The target was an anti-sigma-factor antagonist from Thioalkalivibrio, possibly a single domain of it: MADARLHATPEGLALSGTLTFATVPGLESRIRALLAGLPARTRVDLGEVTRIDSAGVALLVTLWRRVHEQGGELGFHSIPQGLVPLVELYDLQSVIADSVPAGQTDAA

The starting design was a 64-residue minibinder: QLSEDEAERLFERFFDRYINRLEKDIKGMSPKRRQKKIEDTFDDLLKILLAISNGDDEVLAKFA

Folding the sequences together gives this model.
């Protein structure tokens, strides 16, 4: 059985398990319940996510949008390897894989 | 009354259609317009997912 968990943290929230068609509706409901309490700069930690599909991507993009709509900023951290190709495929770098590591070229 | 497998396959058909349309729509758009179109598309896909999961055919019909 697919399983997913969400934990509130001081910096925002952490997701674990599978972010898929079967689990996304429950996660979405819980995110709605805590959205207004998220910090102005929300960190979403994905380090314990073991699998993610198209439904999971839709959840993450919508979460990013909802935080920004309420005046916050959201960053995703510990991006699972399964998400990297989807970010590139759907041109989501400014939302999910937000910053390319910036230590190389943009000293201006 | 879709089974879980049928519901998932229905979502994947919507997802494929919406992504294919997105890819065509964003050709030639500025980066800012492209990002907004991408955000709107995935927001719609989440609404579709929830409508399928809840059996809310009225909501789902809006995205047909």
């Amino acid at each position: 059985m697919a399983d997913a968990r969400l934990h509130a943290t001081p910096e925002g929230l952490a997701l674990s398990g599978t972010l898929t068609f079967a689990t996304v509706p429950g996660l979405e409901s819980r995110i709605r319940a805590l959205l207004a309490g998220l910090p102005a700069r929300t960190r979403v930690d994905l380090g314990e996510v073991t699998r993610i599909d198209s439904a999971g991507v839709a959840l993450l993009v919508t979460l990013w949008r909802r935080v920004h709509e309420q005046g916050g900023e959201l960053g995703f951290h510990s991006i699972p390897q399964g998400l990297v190709p989807l970010v590139e495929l759907y041109d989501l770098q400014s939302v999910i894989a937000d910053s390319v590591p910036a230590g190389q070229t943009d000293a201006a | 009354q879709l089974s879980e497998d049928e519901a998932e396959r229905l979502f994947e058909r919507f997802f494929d259609r919406y992504i294919n349309r997105l890819e065509k729509d964003i050709k030639g758009m500025s980066p800012k317009r492209r990002q907004k179109k991408i955000e709107d598309t995935f927001d719609d896909l989440l609404k579709i997912l929830l409508a399928i999961s809840n059996g809310d055919d009225e909501v789902l019909a809006k995205f047909a």

The site was largely helical. At one end lay target F21, on a loop, near V24, P25 and E28. The middle comprised target S54, A55, V57, A58, L59, V61 and T62, bordered by Y90 and L92. Target W64, R65, R66, D91 and S94 formed a more polar rim.

The binder met this surface with two helices. From helix 1, A7, E8 and F11 touched target F21, while F15 and I19 reached target Y90. Helix 2 laid F42, L46 and L49 along the site, with salt bridges from R34 to target D91 and from E39 and D40 to target R65.

All structures and outcomes were computed rather than measured, with each effect judged by comparing predicted interfaces. Every mutant was made from the working design, meaning the best sequence up to that point, and compared with it.

## Mutant 1: positions 11, 43 and 45

With the starting design as the baseline, F11P/D43A/L45N sharply lowered predicted affinity. The F11 ring had rested against target F21, S54 and A55, whereas D43 had only grazed target T62 and R65, and L45 target A58. The mutant could not be placed reliably, so its contacts were unknown. Proline removes the ring and lacks the backbone NH that a helix uses for hydrogen bonding, which made F11P a plausible cause, although it was not tested alone.

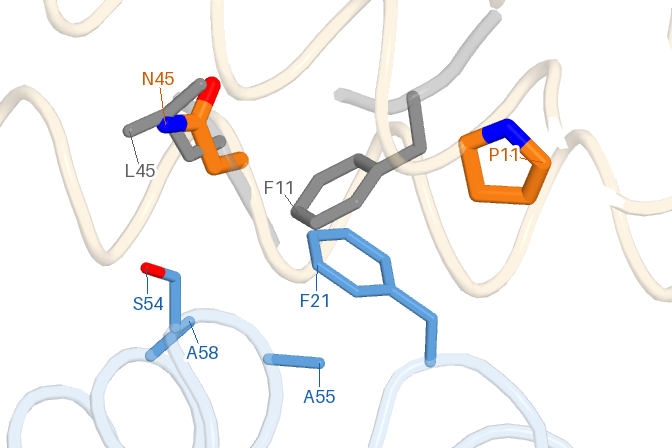
F11P and L45N near target F21, S54, A55 and A58, with old side chains in gray, new ones in orange and target residues in blue. In every panel, a dashed line is a polar contact in that particular model; the text goes by what most predictions agree on, which may be fewer bonds.

## Mutant 2: positions 7, 11 and 19

Introduced into the binder, A7L/F11P/I19F severely compromised the computed affinity. P11 still touched target F21 but not S54 or A55, and L7 lost alanine's contact with target F21. F19 kept target Y90 and added S54. Nearby, binder F15 left target Y90 for F21 and A55, suggesting that helix 1 had settled differently on the site.

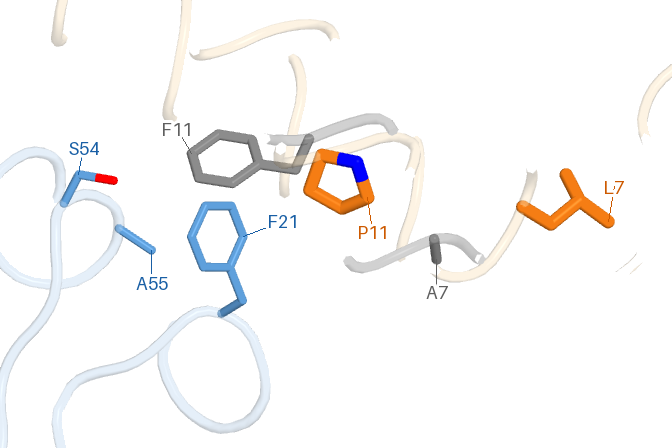
F11P and A7L beside target F21, S54 and A55.

## Mutant 3: positions 39, 50 and 53

Once E39V/L50A/S53P was introduced, the design was predicted to bind far more weakly. V39 stayed against target W64 and R65 and added V61, but could not replace glutamate's salt bridge to target R65. L50 had covered target P25 and E28, and S53 had touched target P25, yet neither replacement held a lasting contact. Helix 2 probably lost support at both ends of the site.

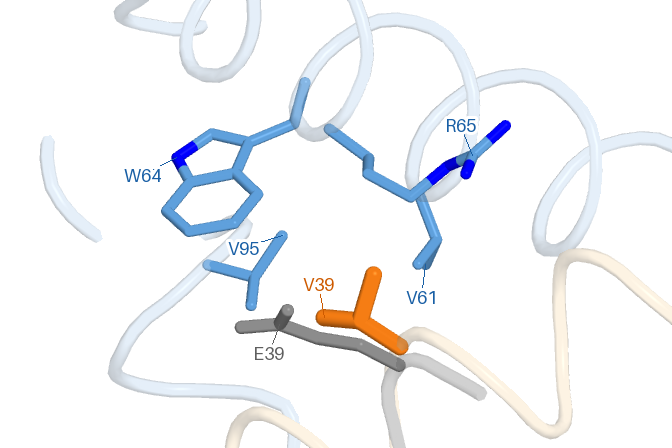
E39V among target V61, W64, R65 and V95.

## Mutant 4: positions 7 and 36

For A7F/K36Y, binding was expected to fall. Y36 removed a positive charge from beside target R65 but found no stable contact of its own. F7 touched target F21, as alanine had, while binder E4 gained contact with that ring and binder F11 lost it. The new phenylalanine may have competed with F11 in this combination.

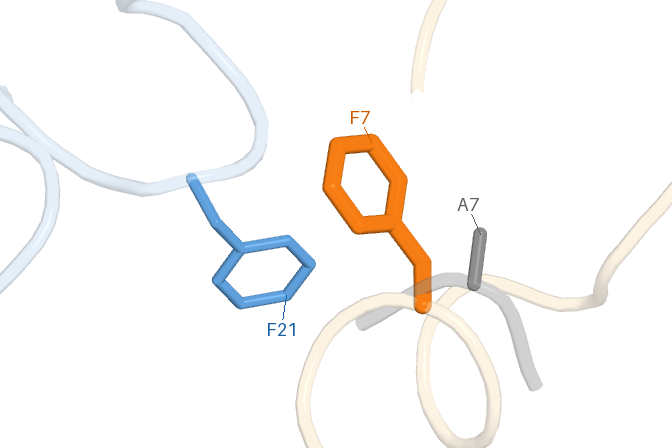
A7F next to target F21.

## Mutant 5: positions 7 and 8

Relative to the working design, A7F/E8S greatly lowered modelled affinity. Both positions still touched target F21, and serine removed a negative charge near target D53, which would ordinarily be helpful. The contacts did not explain the loss.

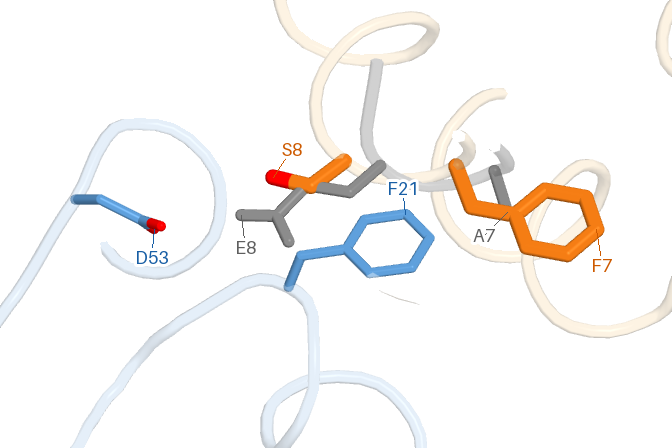
E8S and A7F with target F21 and D53.

## Mutant 6: positions 7, 40 and 49

A7M/D40Y/L49D left the binder's predicted affinity compromised. M7 preserved the contact with target F21, but Y40 only brushed target R65, where aspartate had formed a salt bridge. L49 had spanned target F21, V24, P25 and A55, and D49 retained only F21. Both the lost charge pair and the cost of placing a carboxylate against a nonpolar patch could have contributed.

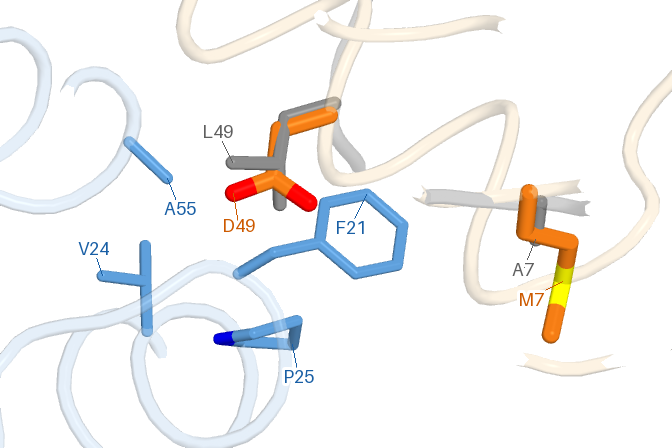
L49D and A7M near target F21, V24, P25 and A55.

## Mutant 7: positions 8, 11 and 15

With E8F/F11M/F15L in place, the design became a much weaker binder in the model. M11 kept target F21 but lost S54 and A55, while L15 kept target S54 but lost Y90. F8 made only glancing contact with target F21, against which glutamate had rested. The replacements were all hydrophobic, so the reach and flat shape of the original rings at 11 and 15 may have mattered more than nonpolar character alone.

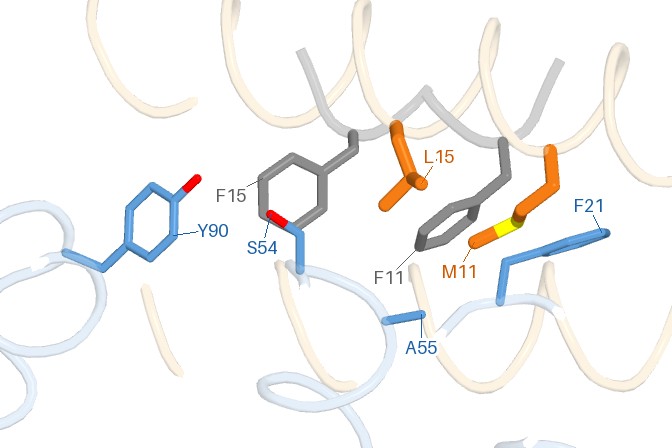
F11M and F15L facing target F21, S54, A55 and Y90.

## Mutant 8: positions 42 and 49

For F42W/L49V, the model expected binding to rise. W42 occupied the same hydrophobic patch as phenylalanine, formed by target V57, A58, V61, Y90 and L92, and its larger ring may have filled that space better. V49 gave up target V24 but held F21, P25 and A55. Neither substitution was tested separately, and both were carried forward into the new working design.

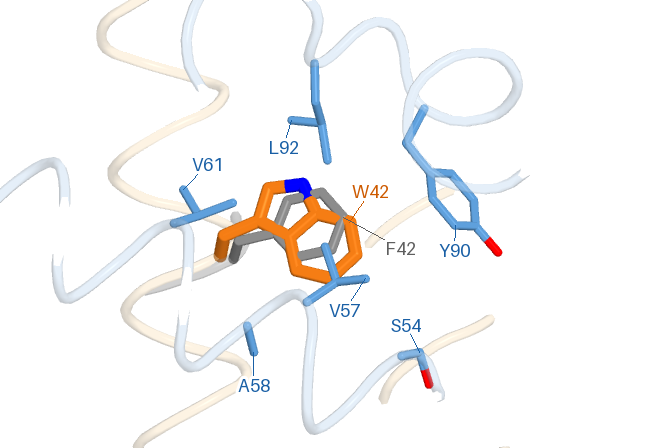
F42W among target S54, V57, A58, V61, Y90 and L92.

## Mutant 9: positions 11 and 46

Against this new baseline, F11L/L46Q steeply reduced predicted affinity. Like methionine before it, L11 reached target F21 but not S54 or A55. In the working design L46 lay across target A58, L59 and T62, and the polar Q46 let go of L59. Elsewhere, binder F15 lost target Y90, V49 lost target P25, and the salt bridge from E39 to target R65 broke. The disturbance therefore appeared to spread across the interface.

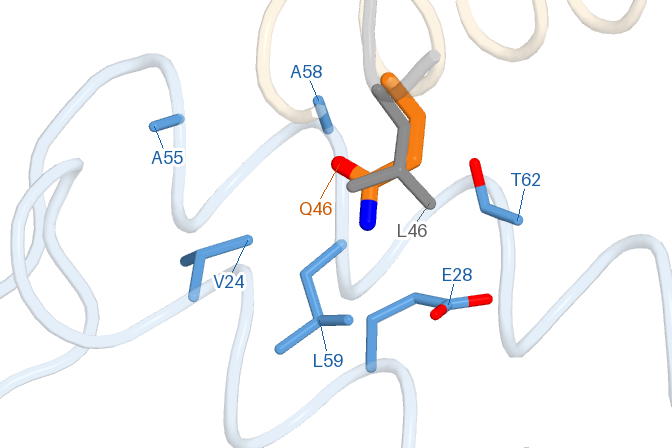
L46Q with target V24, E28, A55, A58, L59 and T62.

## Mutant 10: positions 38 and 45

Introducing I38V/L45F gave a poorer computed affinity. Position 38 remained at the fringe of target D91 and L92. F45 reached target S54, whereas leucine had only skimmed target A58, and binder W42 also gained target S54. However, binder E8 lost target F21 and V49 lost target P25, so the extra bulk may have gained central contact at the expense of the edge.

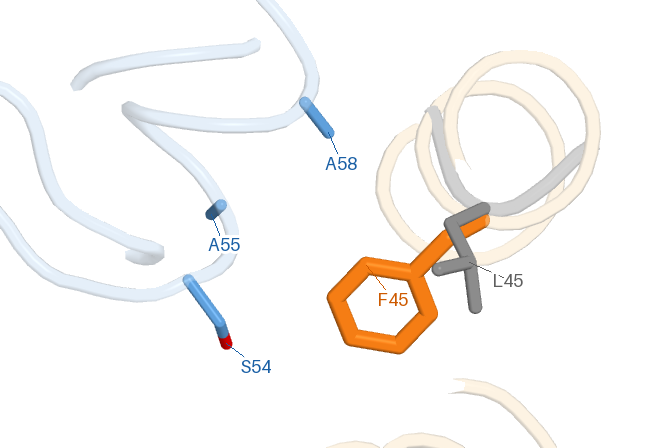
L45F beside target S54, A55 and A58.

## Mutant 11: positions 4, 43 and 52

Once it carried E4V/D43N/I52K, the design was predicted to be a far weaker binder. No dependable complex emerged, leaving only the old contacts as a guide. E4 had had no regular partner, but in the working design D43 formed salt bridges with target R65 and R66, and I52 leaned on target F21. Neutralizing the acid and putting a charge beside that ring were both plausible costs.

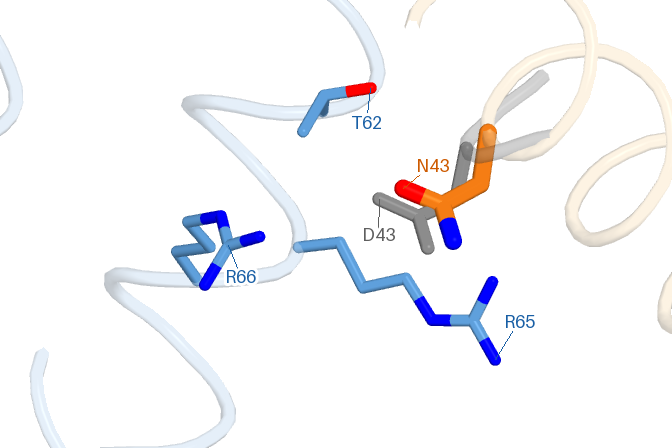
D43N near target T62, R65 and R66.

## Mutant 12: positions 11, 19 and 43

For F11K/I19K/D43E, binding was expected to drop sharply. K19 lay against target Y90 and hydrogen-bonded to it, where isoleucine had made only marginal contact in the working design. E43 kept the salt bridges to target R65 and R66 and rested on T62 and R65, though it approached the like charge of target E69. K11 retained target F21 but lost S54 and A55. That loss echoed earlier replacements of F11 and made it the leading suspect.

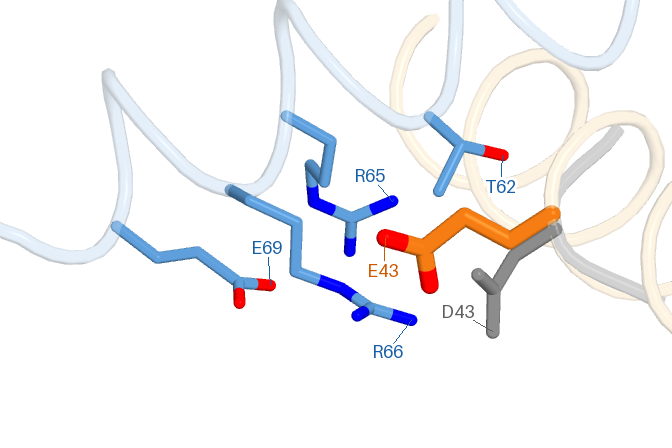
D43E with target T62, R65, R66 and E69.

## Mutant 13: positions 7, 15 and 38

Compared with the working design, A7F/F15N/I38F lowered modelled affinity by a wide margin. A7 had touched target F21, F15 had spanned target S54 and Y90, and I38 had lightly met target D91 and L92. The mutant's placement was too uncertain to read new contacts from. Losing the F15 ring was one possible cause, consistent with mutant 7, and added bulk at 7 or 38 was another.

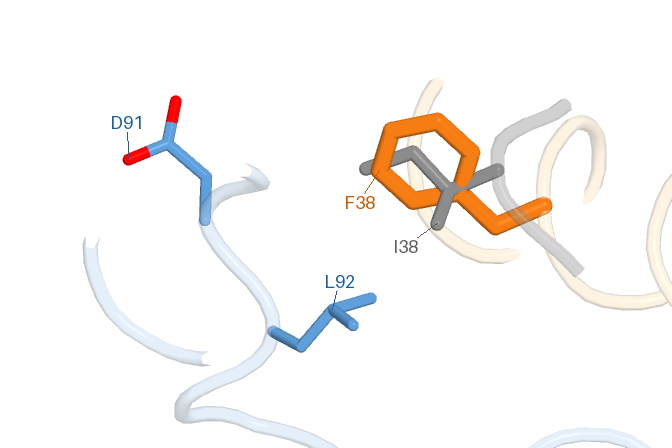
I38F, overlaid on the working design's pose, beside target D91 and L92.

## Mutant 14: positions 46, 49 and 52

Placed in the binder, L46Y/V49W/I52L badly compromised predicted affinity. The model again found no reliable arrangement for the complex. L46 had fitted against target A58, L59 and T62, V49 against target F21, P25 and A55, and I52 against target F21. Large aromatics on successive helical turns may have been too much for this closely fitted surface.

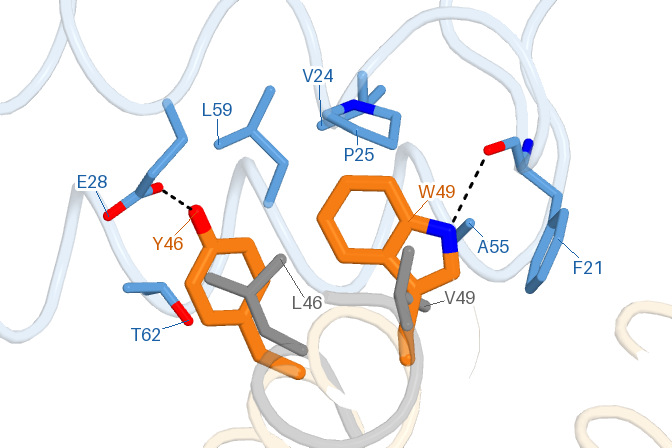
L46Y and V49W near target F21, V24, P25, E28, A55, L59 and T62.

## Mutant 15: positions 4, 49 and 50

After E4R/V49A/L50K was introduced, the design became a weaker binder by prediction. K50 kept leucine's contacts with target P25 and E28 and added a salt bridge to E28, but also came near the positive target R32. Position 4, previously unengaged, just grazed target A22. A49 held target F21 but no longer reached P25 or A55. The lost nonpolar contact and the nearby like charge may have outweighed the new salt bridge.

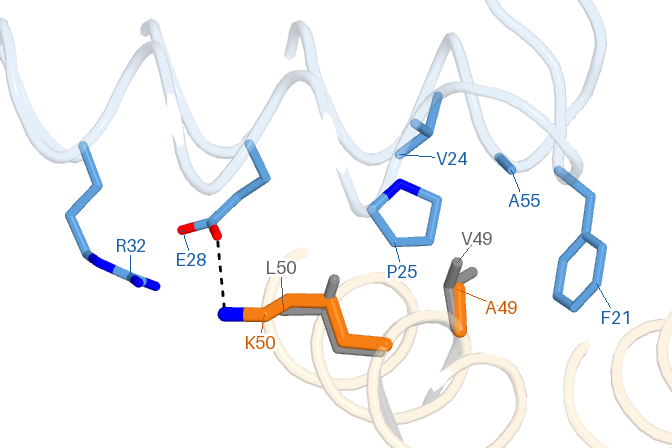
L50K and V49A with target F21, V24, P25, E28, R32 and A55.

## Mutant 16: positions 4, 7 and 43

For E4Q/A7K/D43E, the model expected stronger binding. Q4 lightly touched target F21 and A22, where glutamate had made no lasting contact. K7 kept alanine's contact with target F21, and E43 preserved the salt bridges to target R65 and R66. Binder W42 also gained target S54.

The longer acid may have reached the arginines more comfortably, and lysine can lie favorably along an aromatic ring. Still, the contacts changed little and singled out no substitution, and D43E had also been part of the much weaker prediction for mutant 12. All three substitutions entered the working design.

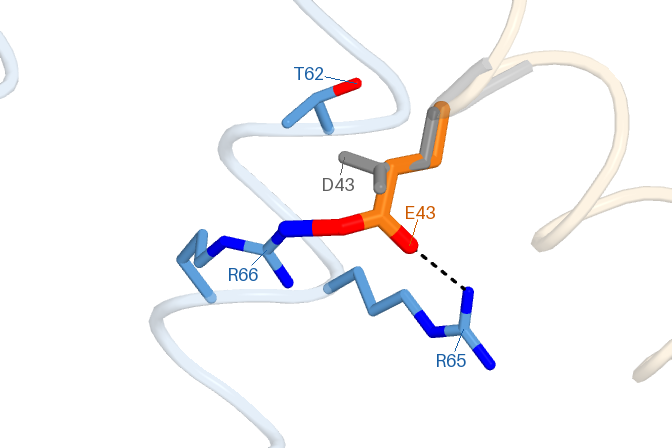
D43E facing target T62, R65 and R66.

## Mutant 17: positions 46 and 49

With the updated working design as the baseline, L46W/V49Y strongly lowered predicted affinity. Both residues kept their predecessors' contacts and added target V24, and Y49 hydrogen-bonded to the backbone of target F21. Binder E39 also gained a backbone hydrogen bond with target R65. In exchange, binder F11 lost target A55, W42 lost target S54 and L50 lost target P25. The large rings may have propped the neighboring side chains away from the target, in line with mutant 14.

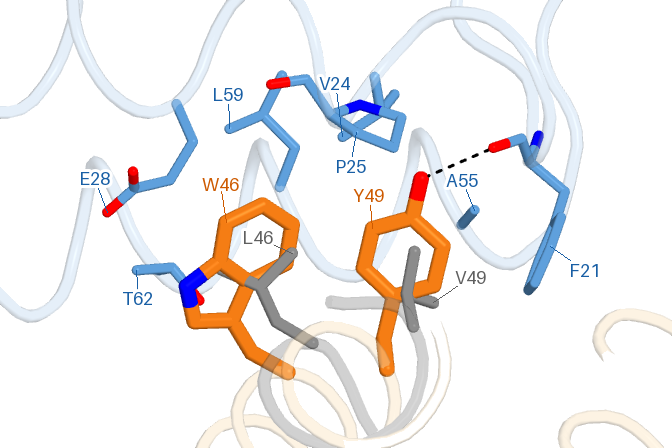
L46W and V49Y among target F21, V24, P25, E28, A55, L59 and T62.

## The final design

The best design was mutant 16, which carried E4Q/A7K/F42W/D43E/L49V relative to the start: QLSQDEKERLFERFFDRYINRLEKDIKGMSPKRRQKKIEDTWEDLLKIVLAISNGDDEVLAKFA

It was predicted to bind far better than the starting design, and its interface was modelled with confidence.

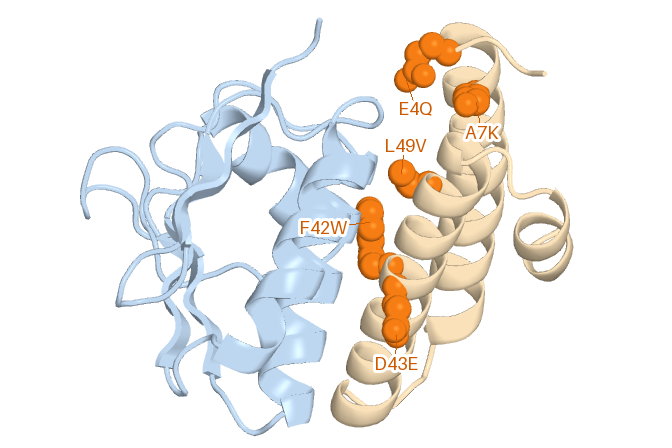
The whole final complex, with the target in pale blue, the binder in pale orange and side chains that differ from the start as orange spheres.

## What the target wanted

The predictions favored aromatic residues at binder positions 11, 15 and 42: phenylalanine against target F21 and A55, phenylalanine across target S54 and Y90, and tryptophan on the patch around target V57, V61 and L92. Further along helix 2 they favored moderate aliphatic side chains, with L46 on target A58, L59 and T62, V49 on target F21, P25 and A55, and L50 and I52 covering the edge.

At the rim, the favored design offered complementary charge, with acids at 39, 40 and 43 for target R65 and R66, and R34, which was never varied, for target D91. Positions 4 and 7 accommodated glutamine and lysine.

Because substitutions always came in groups, these preferences remained inferences. The predictions argued against replacing F11 or F15, putting proline in the interface helices, neutralizing the acids facing the target's arginines, or placing phenylalanine at 7. They also disfavored alanine or aspartate at 49, and paired large aromatics at 46 and 49, even when those rings added contacts of their own.